The target was the N-terminal domain of the thiol:disulfide interchange protein DsbD from an Alphaproteobacteria bacterium. Its site consisted of a largely nonpolar strand surface bordered by loops and charged residues, and the binder was a 94-residue miniprotein. All structures and binding effects described here were computed, and none was measured.

Target sequence: MRLILLCLLLWSPPTLAASESSAWQRHEAVSARLITTATTIAVELKLADGWHTYWREPGASGIAPEFTYTTSPNIEIGAVVYPPPIFVDDGSGGYYGYEGGVIFQSPLHRLNAGAGHIGLSLFIGVCRDLCVPVQFDWQVDISAITR

Starting binder sequence: SRREYIRRAIEESREYVGDESVEELLRQADEIPEDETGILELYDKKGRLLAEIRAEGKKFSIGLAPSVSDLRLARAWARVIEEARREDLYKPLQ

In silico complex, binder last:
């Protein structure tokens, strides 16, 4: 029992200290923030009730999200992982997208231990009866790995 | 002013609504009294609703028809909206 308690006192769960988040930005009926870990960069969206956005293949209507990354040479960003969308039959061919909240993740690959930088521009359409084009911009510094 | 941003949004739509429609829309925009409500409906060359621009008080709002998927117009209007928001002239859609 005493050895188990000593292991718990020495144990620090790595998942609790590994992420950083940006402040929320609010544009129209959508809020967005950036969440970074050692191996991922993600955008979290919160949509107001009744508003939606789109999957990468929105269907008959809608604007696919557009992610534009700029990185220092020692950082590579993998393809965006889109969560499974909902399909909504709106009587005009329907669309694939999201309501409420959604998180878009991309793999973050660090090519060396040096400091780095990531710029992200996200362009989306958010819709209820009409649609509004929205752009979010983030700049994130990535600290060097210390030994 | 909100009028300058409304005129700019109309001008950005020229290739979608046509030259004659732009000139008429610009005239309508200039006829909306300041601090009053006015609504401009933009139609494409095929007569389909493209967008709605609403003037309310000293502010305005823009909404695209859900069927619009043209990234060039959407981007141009996103820039108009962002500049107007920085001057407190934009009213978000509810």
């Amino acid at each position: 029992m005493r050895l188990i308690l000593l292991c718990l006192l020495l144990w620090s769960p790595p998942t609790l200290a590994a992420s950083e988040s940006s402040a929320w930005q609010r544009h129209e009926a959508v809020s967005a923030r950036l969440i970074t870990t050692a191996t991922t960069i993600a955008v979290e969206l919160k949509l107001a009730d009744g508003w939606h956005t789109y999957w990468r293949e929105p269907g008959a209507s809608g604007i696919a999200p557009e992610f534009t990354y700029t990185t220092s040479p020692n950082i590579e960003i993998g393809a965006v992982v889109y969560p499974p969308p909902i399909f909504v039959d709106d009587g005009s061919g329907g669309y694939y997208g999201y309501e409420g909240g959604v998180i878009f993740q991309s793999p973050l690959h660090r090519l060396n231990a040096g400091a780095g930088h990531i710029g992200l521009s996200l362009f989306i359409g958010v819709c209820r009866d009409l649609c509004v084009p929205v752009q979010f911009d983030w700049q994130v510094d990535i600290s060097a790995i210390t030994r | 002013s909100r009028r300058e941003y409304i005129r700019r949004a109309i001008e950005e739509s020229r290739e979608y609504v046509g030259d004659e429609s732009v000139e008429e829309l610009l005239r309508q925009a200039d006829e909306i009294p300041e601090d009053e409500t006015g609504i401009l409906e933009l139609y494409d060359k095929k007569g389909r609703l493209l967008a709605e621009i609403r003037a309310e008080g000293k502010k305005f709002s823009i909404g695209l028809a859900p069927s619009v998927s043209d990234l060039r117009l959407a981007r141009a209007w996103a820039r108009v909206i962002e500049e107007a928001r920085r001057e407190d002239l934009y009213k978000p859609l509810q």

In the starting model, the binder's third strand made a backbone hydrogen bond from Leu64 to target Cys131. Its third helix lay across target Phe123 and Pro133, with binder Arg75 forming a salt bridge to target Glu66, and its tail reached target Glu28, Trp51 and Val132. Each round applied swaps to the parent sequence, meaning the best binder so far, and was judged against it.

The first round swapped alanine 78 to glycine in the third helix, and computed binding was essentially unchanged. Alanine had rested against target Pro133, whereas glycine only grazed it, suggesting that the methyl group contributed little. The parent sequence was retained.

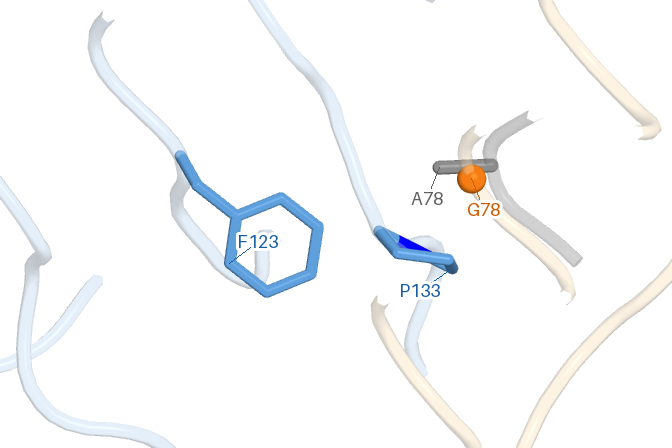
Alanine 78 to glycine beside target Phe123 and Pro133, with the old side chain in gray, the new in orange and target residues in blue. Throughout, dashed lines are the polar contacts of just the one model drawn; the text counts only contacts that most of the models share.

Swapping glycine 63 to leucine in the third strand sent computed binding down. Glycine had only brushed target Leu130 and Cys131, and the variant could not be placed reliably. A side chain here may have crowded the neighboring backbone pairing.

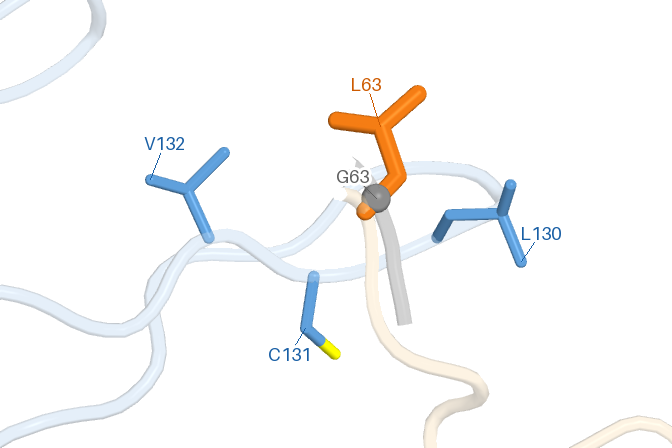
Glycine 63 to leucine, with target Leu130, Cys131 and Val132.

With alanine 65 changed to leucine, in the loop after that strand, computed binding went down. Leucine pressed against target Leu130, which alanine had scarcely reached, and binder Ala78 gained contact with target Phe123. These added contacts did not explain the decline.

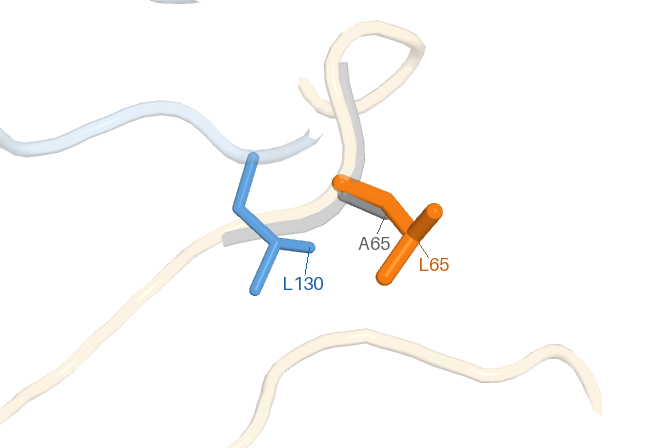
Alanine 65 to leucine, with target Leu130.

The next round combined alanine 74 to phenylalanine, arginine 85 to proline and proline 92 to phenylalanine, and computed binding went down. The original residues had lain against target Phe123, near His27 and against Glu28, respectively. No dependable complex emerged. Proline can disrupt a helix, but no single swap could be blamed.

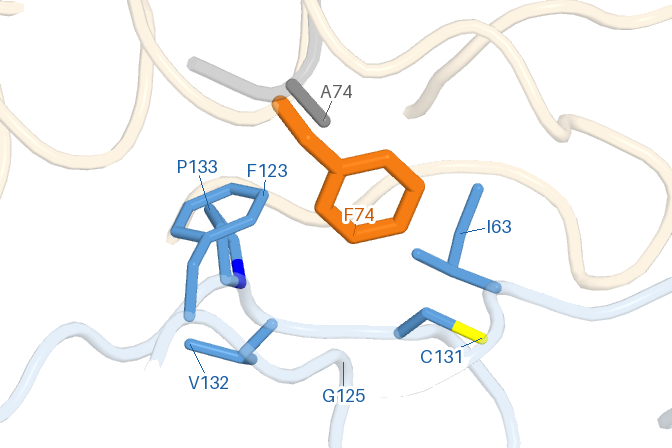
Alanine 74 to phenylalanine, with target residues including Ile63, Phe123 and Pro133.

Alanine 74 to glutamate, made alone, took computed binding down. Alanine had contacted target Phe123, and the variant's placement was uncertain. A carboxylate was probably costly to bury against this nonpolar surface.

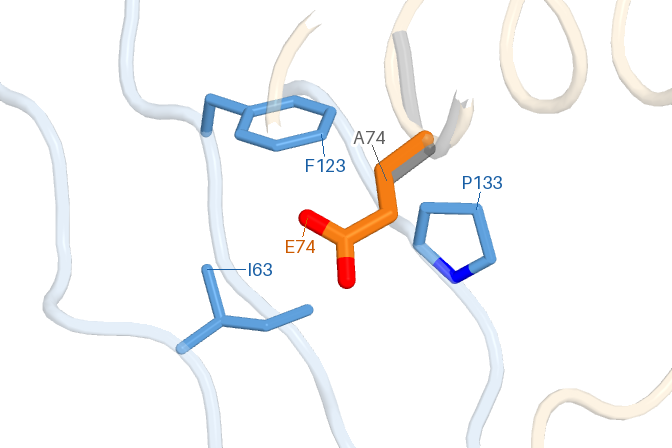
Alanine 74 to glutamate, with target Ile63, Phe123 and Pro133.

When glycine 63 to phenylalanine accompanied arginine 75 to valine and alanine 78 to tryptophan, computed binding went down sharply. No convincing arrangement was found. Valine could not preserve the salt bridge to target Glu66, and large rings replaced small residues near target Cys131 and Pro133, so lost charge pairing and crowding were both plausible causes.

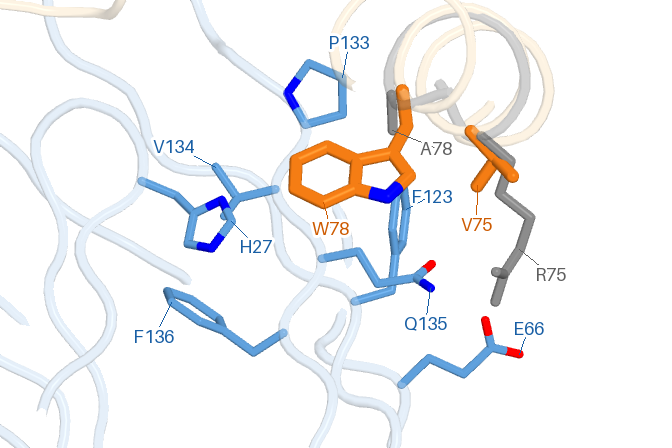
Alanine 78 to tryptophan and arginine 75 to valine, overlaid on the earlier design's pose, with target residues including Glu66, Phe123 and Pro133.

Isoleucine 81 to tyrosine, further along the third helix, moved computed binding down. Tyrosine contacted target His27 and Val132 and hydrogen-bonded to the backbone of Glu28, but gave up isoleucine's packing against Pro133. That nonpolar fit was apparently worth more than its replacements.

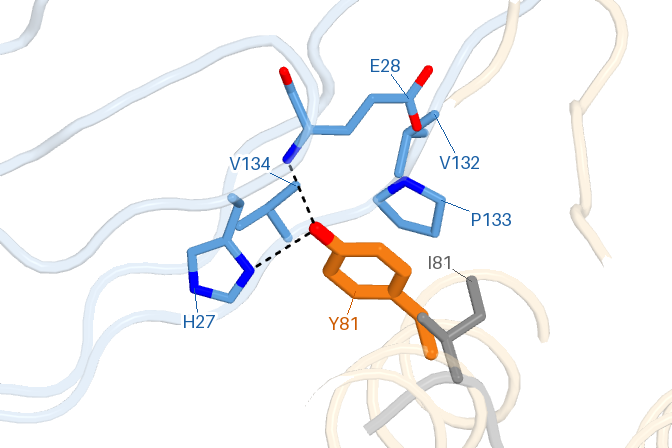
Isoleucine 81 to tyrosine, with target residues including His27, Glu28, Val132 and Pro133.

Proline 66 to lysine, alanine 74 to threonine and leucine 93 to phenylalanine together brought computed binding down. The swaps replaced residues that had contacted target Cys131, Phe123, and Trp51 with Val132, respectively. Without a trustworthy model of the complex, their effects could not be separated.

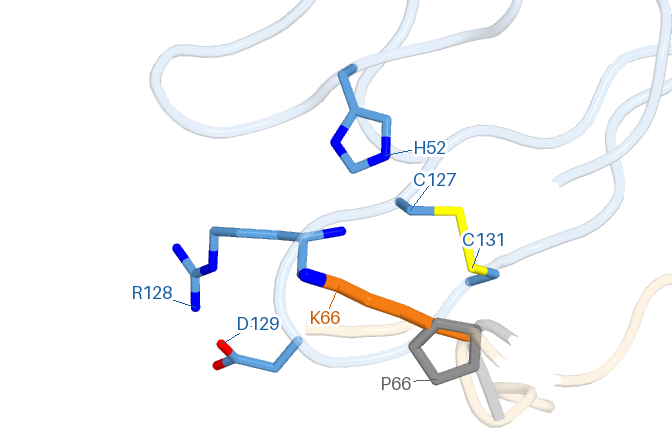
Proline 66 to lysine, with target residues including Cys127, Asp129 and Cys131.

Exchanging leucine 71 to methionine in the third helix left computed binding about level. Methionine kept the contact with target Phe123 and also reached Ile63, so the two nonpolar side chains seemed interchangeable here. Leucine remained in the parent sequence.

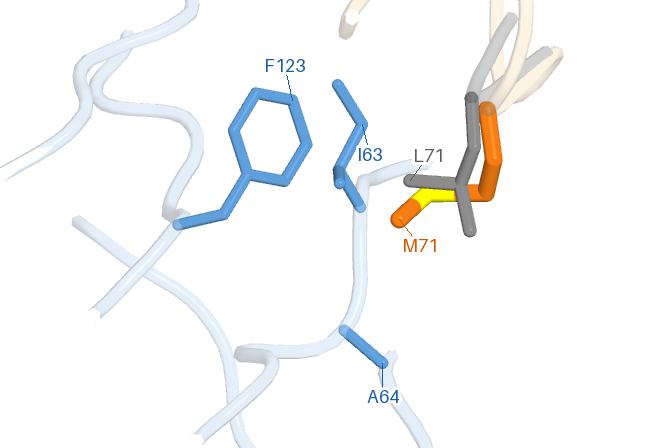
Leucine 71 to methionine, with target Ile63, Ala64 and Phe123.

After glycine 63 to isoleucine, computed binding went down steeply. As with the other replacements of this glycine, the binder had no well-defined placement. The pattern suggested little room beside target Leu130 and Cys131, particularly for a side chain branching close to the backbone.

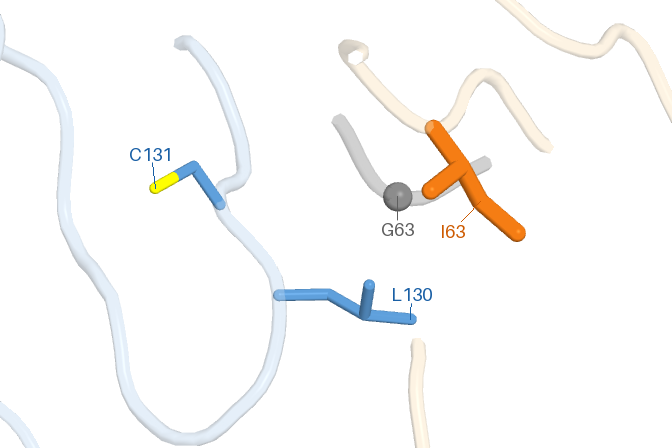
Glycine 63 to isoleucine, with target Leu130 and Cys131.

A round of alanine 65 to isoleucine, arginine 85 to tyrosine and leucine 93 to isoleucine also sent computed binding down. The first two positions had been marginal to the interface, whereas Leu93 had lain against target Trp51 and Val132. Reshaping it may have hurt, but the complex was too uncertain to assign a cause.

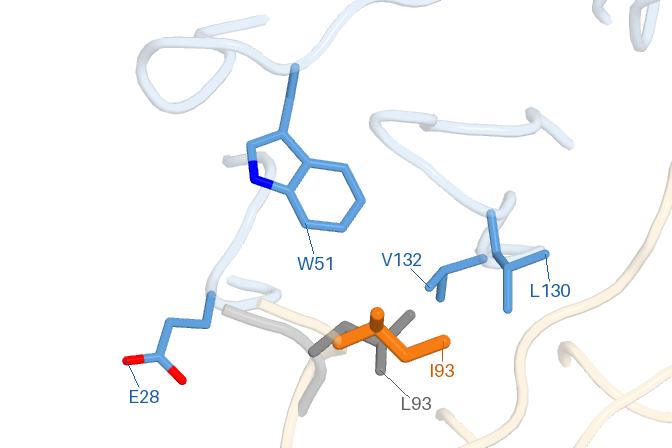
Leucine 93 to isoleucine, with target Glu28, Trp51, Leu130 and Val132.

Combining isoleucine 62 to phenylalanine, alanine 78 to arginine and isoleucine 81 to tyrosine drove computed binding far down. No reliable complex was obtained. Both helix residues that had rested on target Pro133 became larger and more polar. The tyrosine had been unfavorable alone, while the shares of the other swaps remained unknown.

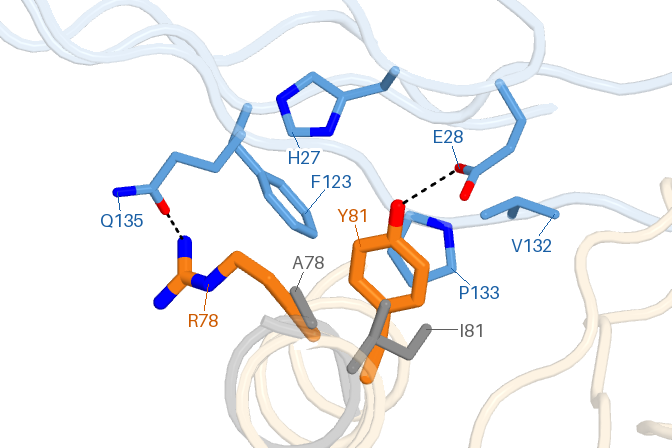
Alanine 78 to arginine and isoleucine 81 to tyrosine, with target residues including Glu28, Phe123 and Pro133.

With isoleucine 62 changed to methionine in the third strand, computed binding went up. Isoleucine had skimmed target Cys131 and Val132, and methionine skimmed only Val132. Elsewhere, binder Leu93 gained contact with target Leu130, while binder Leu64 stopped packing against target Cys131 and Pro133. The benefit may have been indirect, since these contacts gave no clear explanation. This variant became the parent sequence.

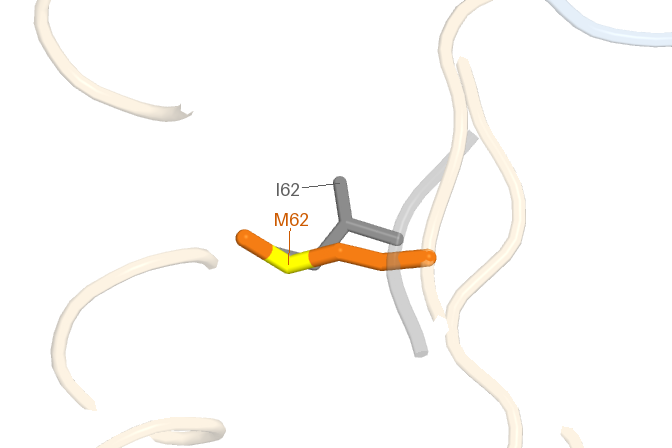
Isoleucine 62 to methionine, with no target residue near enough to be drawn.

Alanine 74 to tyrosine followed, and computed binding went up by a wide margin. Where alanine had met only target Phe123, tyrosine also spread across Ile63, Cys131 and Pro133. Its ring probably filled a nonpolar space that glutamate had suited poorly. Phenylalanine had been tried only alongside other swaps and in an earlier parent sequence, so the importance of the hydroxyl was unresolved. Tyrosine was carried forward.

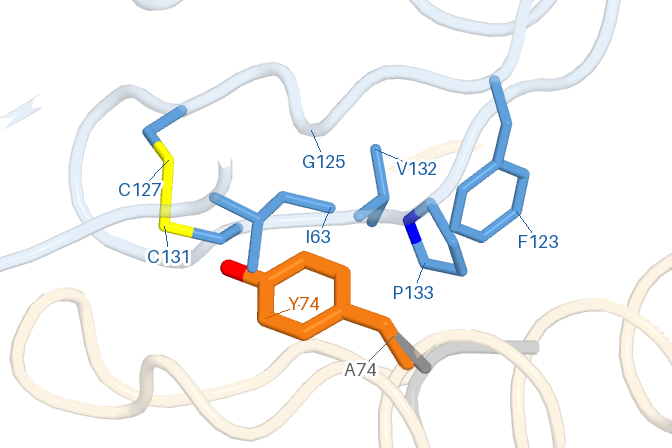
Alanine 74 to tyrosine, with target residues including Ile63, Phe123, Cys131 and Pro133.

Tyrosine 5 to leucine, leucine 71 to arginine and arginine 85 to glutamate jointly took computed binding up. Position 5, in the first helix, had no stable target contact before or after. Leu71 had by then packed against target Glu66 and Phe123; arginine instead formed a salt bridge to Glu66 and a hydrogen bond to the backbone of target Ala64. Binder Tyr74 also gained contact with target Gly125. Position 85 exchanged a faint contact with target His27 for a potentially repulsive approach to Glu28. The new charge pairing was a plausible source of the gain, although no swap was isolated. All three entered the parent sequence.

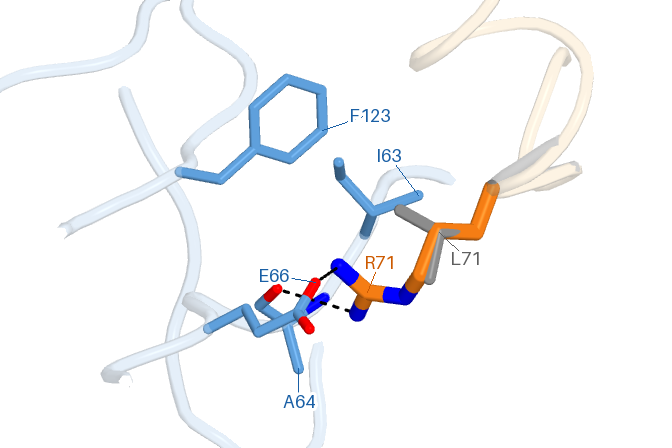
Leucine 71 to arginine, with target Ile63, Ala64, Glu66 and Phe123.

Leucine 64 to phenylalanine, alanine 65 to asparagine and leucine 93 to tyrosine together pushed computed binding down substantially. Phe64 kept the backbone bond to target Cys131 and added contact with Pro133, while Asn65 still grazed target Leu130 but no longer Cys131. Tyr93 retained leucine's contacts with target Glu28, Leu130 and Val132 but lost Trp51. That loss may have contributed, though these modest changes did not clearly account for so large a decline. The swaps were discarded.

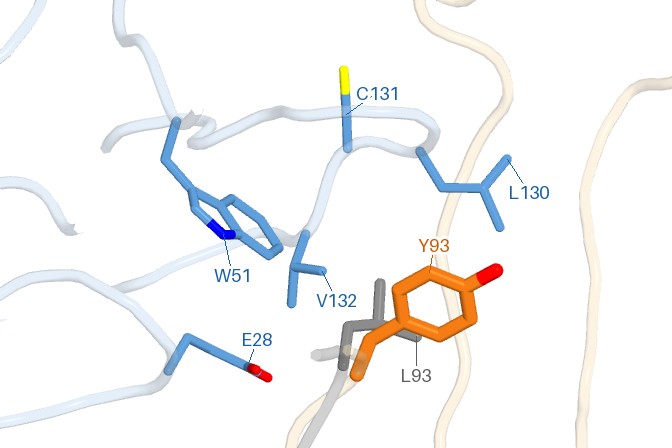
Leucine 93 to tyrosine, with target residues including Glu28, Trp51, Leu130 and Val132.

The best design overall therefore carried Leu5, Met62, Arg71, Tyr74 and Glu85. Its interface was confidently modelled, and its computed binding was far above that of the starting binder.

Final binder sequence: SRRELIRRAIEESREYVGDESVEELLRQADEIPEDETGILELYDKKGRLLAEIRAEGKKFSMGLAPSVSDRRLYRAWARVIEEAEREDLYKPLQ

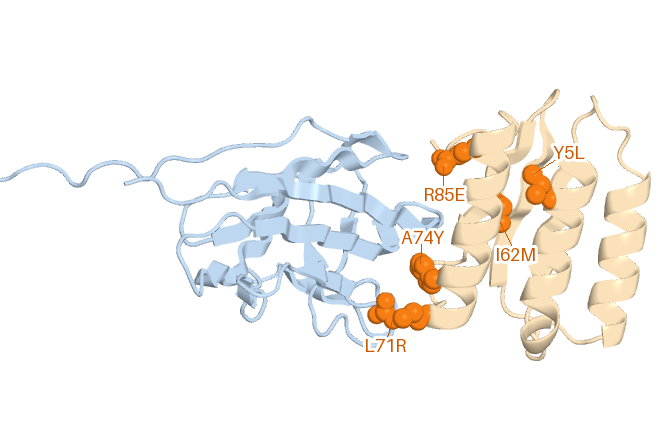
The final complex, with the target in pale blue, the binder in pale orange and side chains differing from the start as orange spheres.

Taken together, the predictions favored a binder with tyrosine at position 74, covering target Ile63, Phe123, Gly125, Cys131 and Pro133. Binder Trp77, a small residue at 78 and isoleucine at 81 completed the packing around target Pro133, and arginines at 71 and 75 complemented target Glu66. On the strand, the preferred models had methionine at 62, glycine at 63 and a backbone bond from Leu64 to target Cys131. In the tail, Tyr90 and Pro92 met target Glu28, while Leu93 lay against target Trp51, Leu130 and Val132. The predictions argued against bulk at binder position 63, leucine at 65, a negative charge at 74 and tyrosine at 81, and, less directly, against replacing Arg75 or Leu93.